User: What are the two sequences?

Expert: The target is a Fulvivirga tyrosine phosphatase, possibly one domain of it: MITFKKLDQSHHRQVVTMLAETRLPFEDIDLNVHHMIGAYDGERLKGIAALELYGQYALLRSVAVDTREQQKGLGSTLIEEVLKTAKALNLSNLYLLTETAEGFFSKLGFVKTERSEVPTTVMGSREFKYLCPESAICMMRQI

The starting binder is a nanobody, numbered sequentially along its chain: QVQLQESGGGLVQPGGSLRLSCAASGTLAEYSYLGWYRQAPGKERELVASIGYRGITYYAESVEGRFTISRDNVKNTLYLQMNSLKPEDTAMYYCRDYYYNSWGQGTQVTVSS

Co-folded model of the target and the binder:
Amino acid sequence: MITFKKLDQSHHRQVVTMLAETRLPFEDIDLNVHHMIGAYDGERLKGIAALELYGQYALLRSVAVDTREQQKGLGSTLIEEVLKTAKALNLSNLYLLTETAEGFFSKLGFVKTERSEVPTTVMGSREFKYLCPESAICMMRQI
Amino acid sequence: QVQLQESGGGLVQPGGSLRLSCAASGTLAEYSYLGWYRQAPGKERELVASIGYRGITYYAESVEGRFTISRDNVKNTLYLQMNSLKPEDTAMYYCRDYYYNSWGQGTQVTVSS
Repeated sequence: MITFKKLDQSHHRQVVTMLAETRLPFEDIDLNVHHMIGAYDGERLKGIAALELYGQYALLRSVAVDTREQQKGLGSTLIEEVLKTAKALNLSNLYLLTETAEGFFSKLGFVKTERSEVPTTVMGSREFKYLCPESAICMMRQI
Repeated sequence: QVQLQESGGGLVQPGGSLRLSCAASGTLAEYSYLGWYRQAPGKERELVASIGYRGITYYAESVEGRFTISRDNVKNTLYLQMNSLKPEDTAMYYCRDYYYNSWGQGTQVTVSS
């Protein structure tokens, strides 16, 4: 049975492990700043996703799912939980950068968008400026 | 884009040490994460250690305390110091650049008495 919860600094080691093992950046994660949702099977963390907040906008980042156990559909279920969280936080738009998962996010209602249409506060994020290649696809979803 | 070349592998007895190097040619992104992976015969490639651009490291549990990852951004070289080697460390070792998603060709490490 998968349960979801907001992570805090006590989970930082588990988060770093999952990000490193899925080849995602882990040096700039601050669980006092990032609103991170964890998916658990009992005591085992199986997936994470973070919202980096910029007023009414957020960057969806650090989406990772542990594949060591067969958990079909966990990625979709995790993002659906993120969308519920975004609504509860009164966000209007989510943005993300992806090199390989455009099809996955498209099925979840994200659409490819031009970087020129991204709010300047979101464009100033470390993901947009430093961590992802300029070739990464930018996507947006209204909440 | 970047090309990666590993070196420093070889045959060593249990308890011994090796230092692997991974030289980068071309442009390496200033903010790239770098990693060492290994693949034993019949197994999937697994992450051994990674290091971010600020120098924060991650180690797989099986090597923590025995292996040390480091990077020299002036020389564009990634290192893996491997101490207290065990037969289960026998594998082809690969370096990886996460920004361009580039792999090296690999260097063989064999730990055998």

User: Where is the site?

Expert: It includes the target's helical residues Arg13, Val16, Thr17, Ala20, Glu21, Arg126, Tyr130 and Leu131, and loop residues including Arg23 to Asp28 and Cys132 to Glu134. All structures and binding effects here are computed, not measured. Each candidate is compared with the reference, the best design so far.

User: What do the binder substitutions p.Tyr31Met, p.Tyr33Met and p.Gly52His do?

Expert: Computed binding goes down sharply, with no reliable pose. In CDR1, Tyr31 normally rests on target Tyr130, while Tyr33 packs against Pro25 to Glu27 and supplies hydrogen bonds that methionine cannot. The CDR2 change could also contribute.

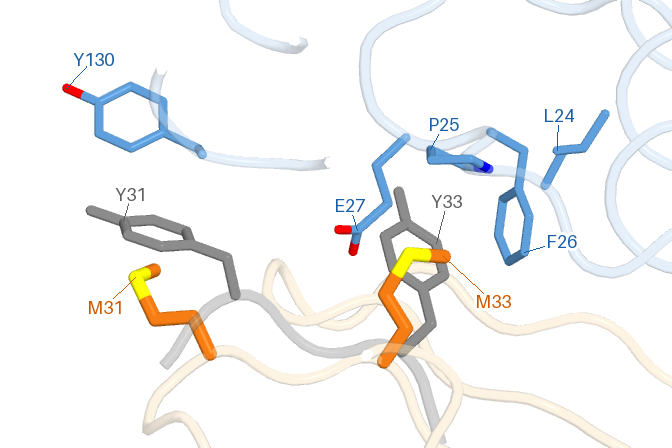
Overlaid on the reference pose, p.Tyr31Met and p.Tyr33Met appear near target Phe26 and Tyr130, with old side chains gray, new ones orange and target residues blue. Only one of the repeated predictions is pictured each time, with dashes for its possible hydrogen bonds; a bond that most other predictions lack is treated as absent in the text.

User: What about p.Gly52Leu, p.Tyr53Phe and p.Arg96Phe?

Expert: The trio is predicted to diminish binding greatly, leaving placement uncertain. Phenylalanine lacks the hydroxyl for CDR2 Tyr53's hydrogen bond to target Arg126. Any relief from removing CDR3 Arg96's charge beside target Arg23 cannot be separated out.

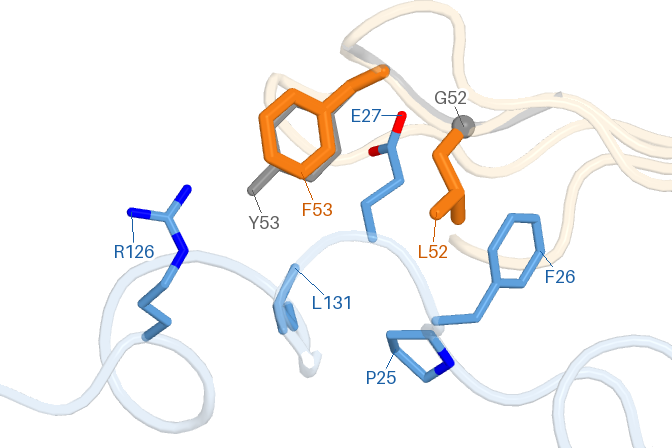
The overlay shows p.Gly52Leu and p.Tyr53Phe near target Glu27 and Arg126.

User: And p.Tyr31Leu, p.Gly52Met and p.Tyr99Ala?

Expert: They are predicted to be very harmful, and no dependable pose emerges. Two rings disappear: Tyr31 from target Tyr130, and CDR3 Tyr99 from target Cys132 and Pro133. Position 52 also grows, so the cause is unclear.

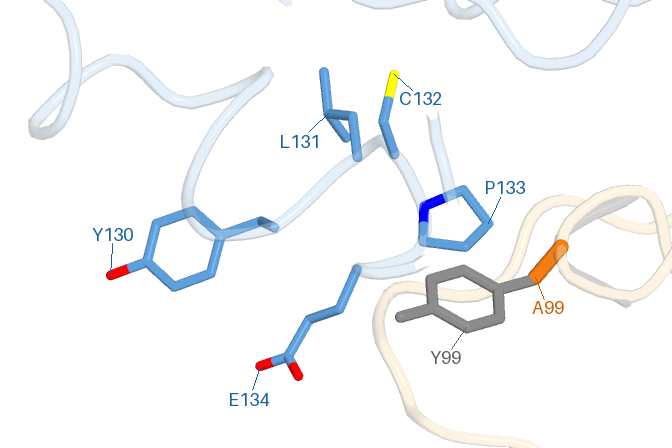
Here p.Tyr99Ala is overlaid beside target Cys132 and Pro133.

User: How do p.Arg54Lys, p.Tyr58Lys and p.Tyr99Gly fare?

Expert: Computed binding goes down steeply, without a settled pose. In the reference, CDR2 Arg54 contacts target Glu27, and Tyr58 packs on target Thr17 and Ala20 while hydrogen-bonding to Glu21. Lysine may suit that packing poorly, but Tyr99's ring is lost too.

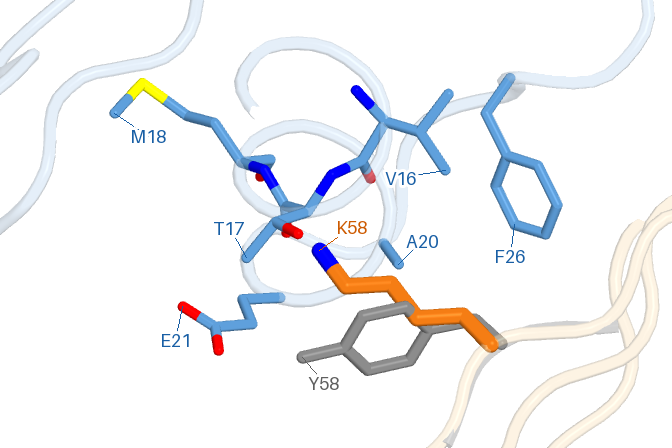
The overlay places p.Tyr58Lys by target Thr17, Ala20 and Glu21.

User: What does p.Tyr58Asn do alone?

Expert: It is predicted to diminish binding severely, and the pose becomes unreliable. Small, polar asparagine probably cannot cover the target helix at Thr17 and Ala20 as tyrosine does.

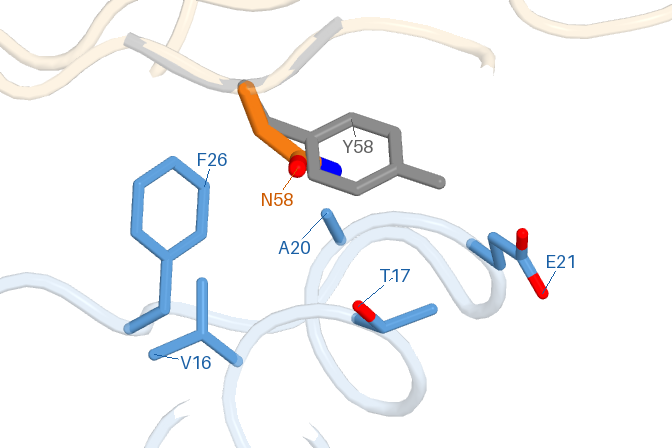
Here p.Tyr58Asn is overlaid near target Thr17 and Ala20.

User: What about p.Tyr53Arg, p.Arg54Asn and p.Arg96Tyr?

Expert: The combination is predicted to be very harmful, with no trustworthy pose. Arg53 could repel target Arg126, Tyr53's hydrogen-bond partner, and Asn54 removes a positive charge near target Glu27. No single effect is isolated.

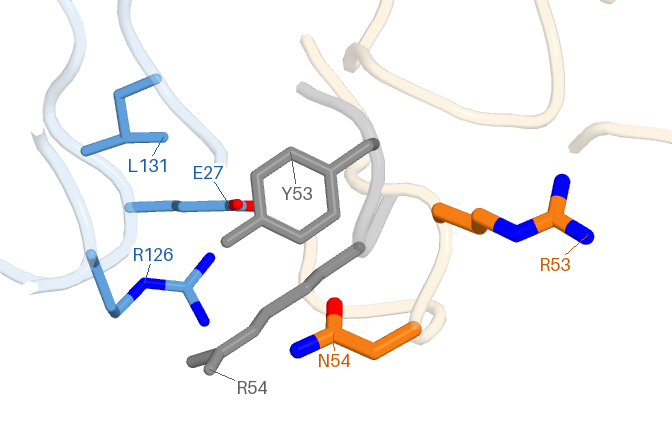
The view shows p.Tyr53Arg and p.Arg54Asn with target Glu27 and Arg126.

User: And p.Tyr98Val?

Expert: Computed binding goes down drastically, leaving no convincing pose. Tyr98 in CDR3 lies against target Arg23. Aromatic rings pair well with arginine, and valine is probably too short to substitute.

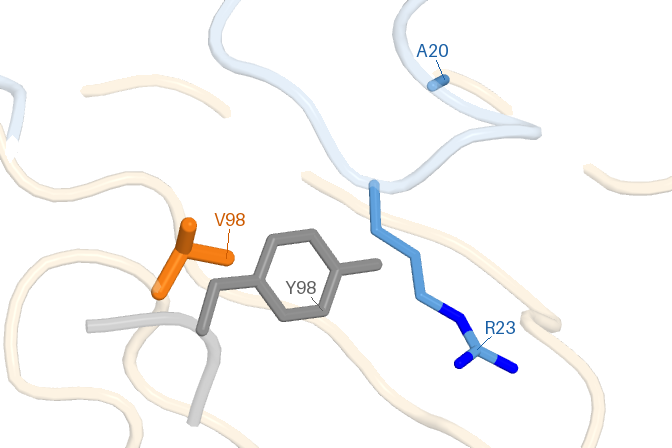
Target Ala20 and Arg23 appear with p.Tyr98Val.

User: What comes of p.Ser50Trp, p.Gly52Lys and p.Arg54Asn?

Expert: These CDR2 substitutions are predicted to diminish binding greatly, with placement unresolved. Ser50 and Gly52 only graze target Phe26, yet may have little room to grow. Every candidate enlarging Gly52 so far fares badly, though always with other changes.

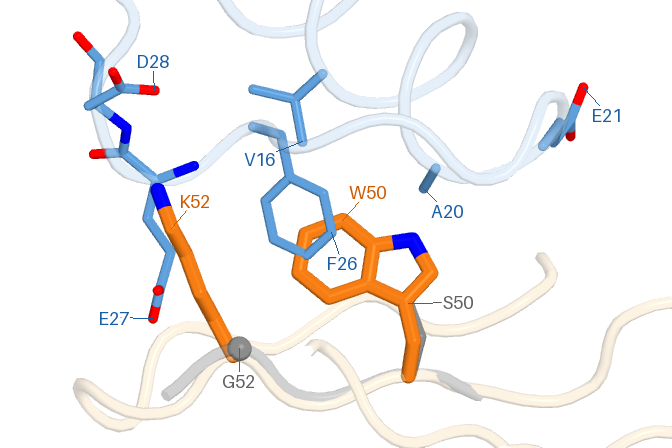
The overlay shows p.Ser50Trp and p.Gly52Lys around target Phe26 and Glu27.

User: How about p.Tyr31His, p.Ser50Ala and p.Arg96Tyr?

Expert: Together they are predicted to boost binding, and this becomes the reference. His31 keeps a ring on target Tyr130, Ala50 packs against target Phe26, and Tyr96 meets target Arg23 without a like charge. Framework Tyr37 and Trp103 also gain contact with Arg23, although Tyr53 leaves target Leu131 and Tyr33 loses a hydrogen bond to Glu27. The credit belongs to the set.

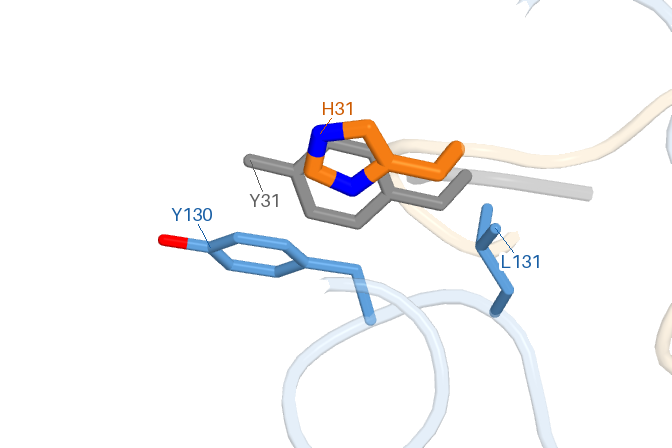
Target Tyr130 and Leu131 are drawn with p.Tyr31His.

User: What does p.Tyr58Ile do?

Expert: Computed binding goes up substantially, so the substitution is carried forward. Isoleucine gives up the hydrogen bond to target Glu21 but adds Val16 and Phe26 to the packing on Thr17 and Ala20. This patch apparently favors nonpolar contact. Meanwhile, binder Tyr33 shifts from target Glu27 toward Arg23 and Leu24.

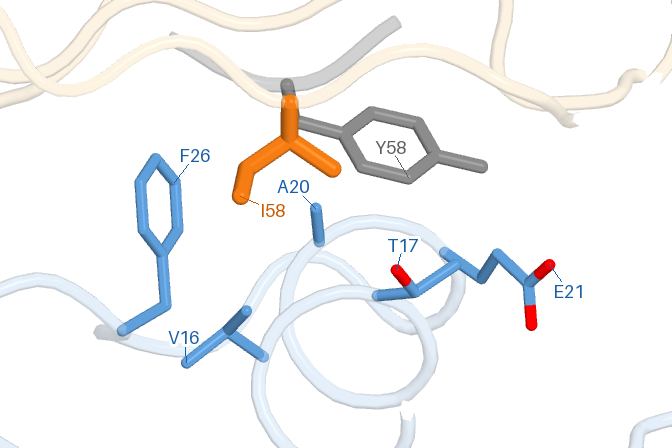
Here p.Tyr58Ile appears among target Val16, Thr17, Ala20 and Phe26.

User: And p.Tyr33Arg?

Expert: It is predicted to be very harmful. Arginine touches target Pro25 and Phe26 but loses tyrosine's packing on Arg23 and Leu24 and its hydrogen bond to the Leu24 backbone. Binder Tyr98 loses contacts too. A positive charge near Arg23 may add to the cost.

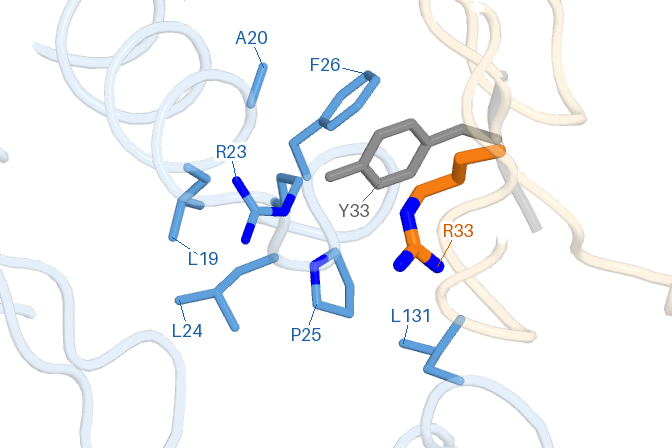
Target Arg23 to Phe26 are shown with p.Tyr33Arg.

User: What about p.Tyr53Trp?

Expert: It is predicted to be harmless but no better, so Tyr53 stays. Tryptophan retains the backbone hydrogen bond to target Glu27 while losing the packing there and the bond to Arg126. Those side-chain contacts seem dispensable here.

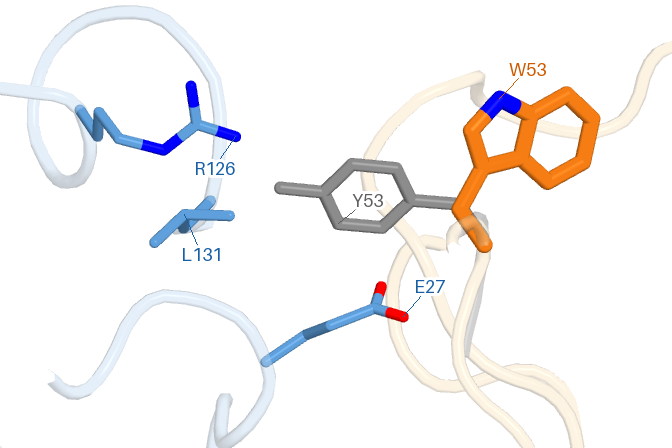
The view shows p.Tyr53Trp with target Glu27, Arg126 and Leu131.

User: And p.Tyr33Gly?

Expert: Computed binding goes down, though less than with arginine. Glycine makes no lasting target contact. Binder Tyr98 shifts onto target Ala20 and Phe26, perhaps partly making up for the missing ring.

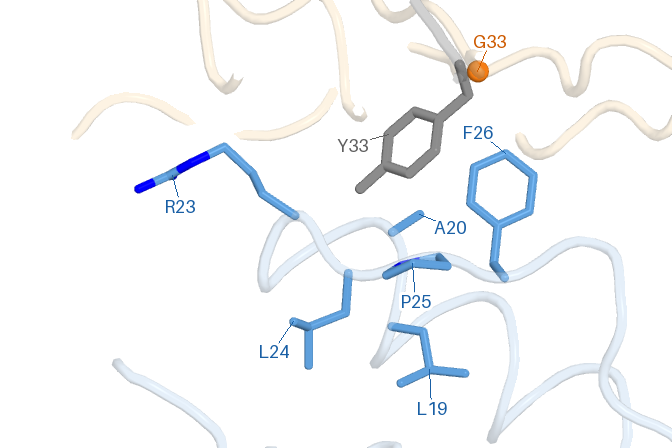
Here p.Tyr33Gly is drawn near target Arg23, Leu24 and Phe26.

User: How does p.Ile58Arg fare?

Expert: It is predicted to diminish binding severely, with no reliable pose. A long, charged side chain probably suits the nonpolar surface of target Val16, Ala20 and Phe26 poorly, consistent with the asparagine result.

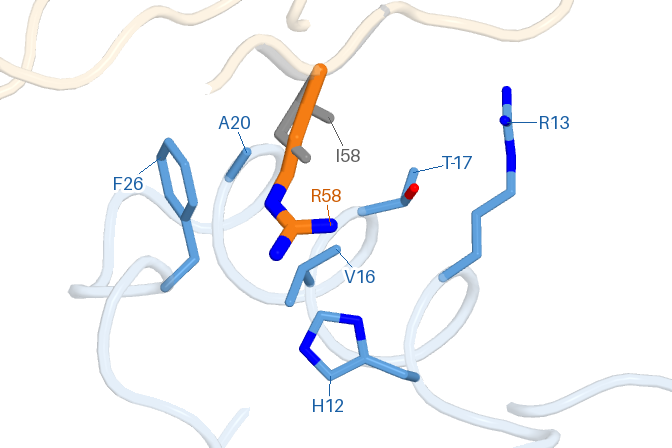
The overlay shows p.Ile58Arg by target Val16, Ala20 and Phe26.

User: What about the reversion p.Tyr96Arg?

Expert: Computed binding goes down sharply. Arginine still packs on target Arg23, but binder Tyr33 loses its contact with that residue. Charge repulsion is a plausible cause, and this single substitution shows that Tyr96 matters to the prediction.

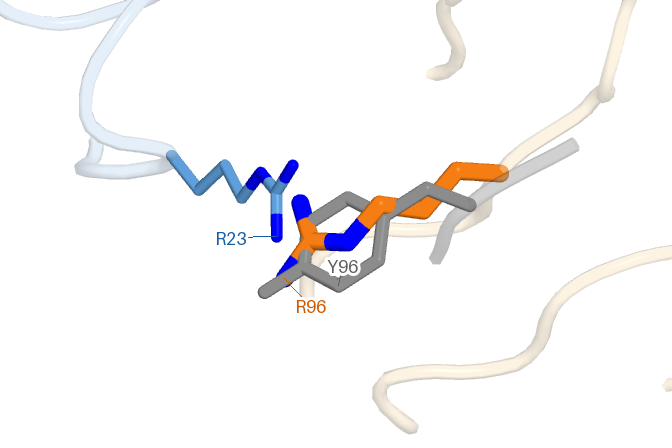
Target Arg23 is shown with p.Tyr96Arg.

User: And p.Asn101Tyr?

Expert: It is predicted to be helpful and is kept. Asn101 in CDR3 has no stable target contact, whereas tyrosine reaches target Glu99 and Pro133, probably extending the interface. Binder Tyr33 swings back from target Arg23 and Leu24 to hydrogen-bond with the Phe26 and Glu27 backbone.

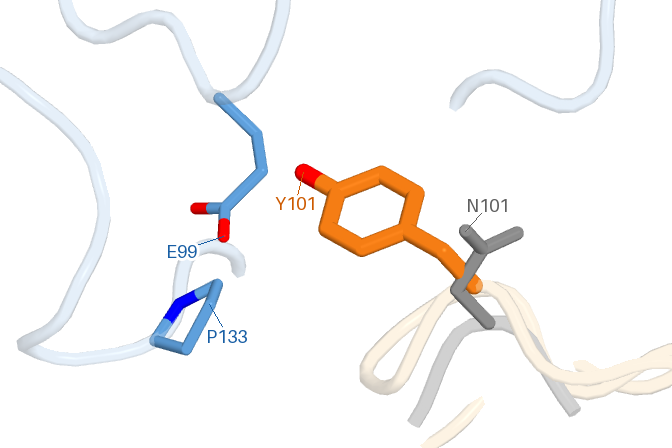
Here p.Asn101Tyr appears beside target Glu99 and Pro133.

User: Which design is best overall?

Expert: The one combining p.Tyr31His, p.Ser50Ala, p.Tyr58Ile, p.Arg96Tyr and p.Asn101Tyr, with a confidently modelled interface and far better predicted binding than the start: QVQLQESGGGLVQPGGSLRLSCAASGTLAEHSYLGWYRQAPGKERELVAAIGYRGITIYAESVEGRFTISRDNVKNTLYLQMNSLKPEDTAMYYCYDYYYYSWGQGTQVTVSS

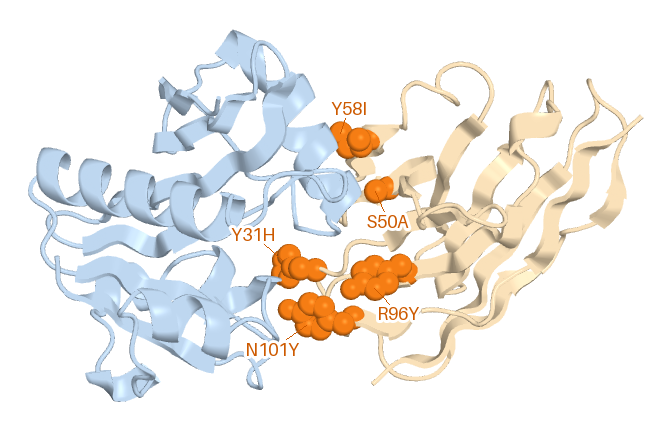
The final complex shows the target in pale blue, the binder in pale orange and the changed side chains as orange spheres.

User: What does this target want from a binder?

Expert: The predictions favor aromatic rings along the target's Arg23 to Glu27 loop, from binder Tyr33, Tyr96 and Tyr98, and hydrophobic Ile58 against target Val16, Ala20 and Phe26. Binder Tyr99 and Tyr101 cover target Pro133, His31 rests on target Tyr130, and the backbone of binder residues 53 to 56 holds target Glu27. Position 53 accepts tyrosine or tryptophan.

They disfavor arginine at binder positions 33, 58 and 96, asparagine at 58, and shrinking Tyr33 or Tyr98. Keeping positions 50 and 52 small looks prudent, though that rests only on combined substitutions.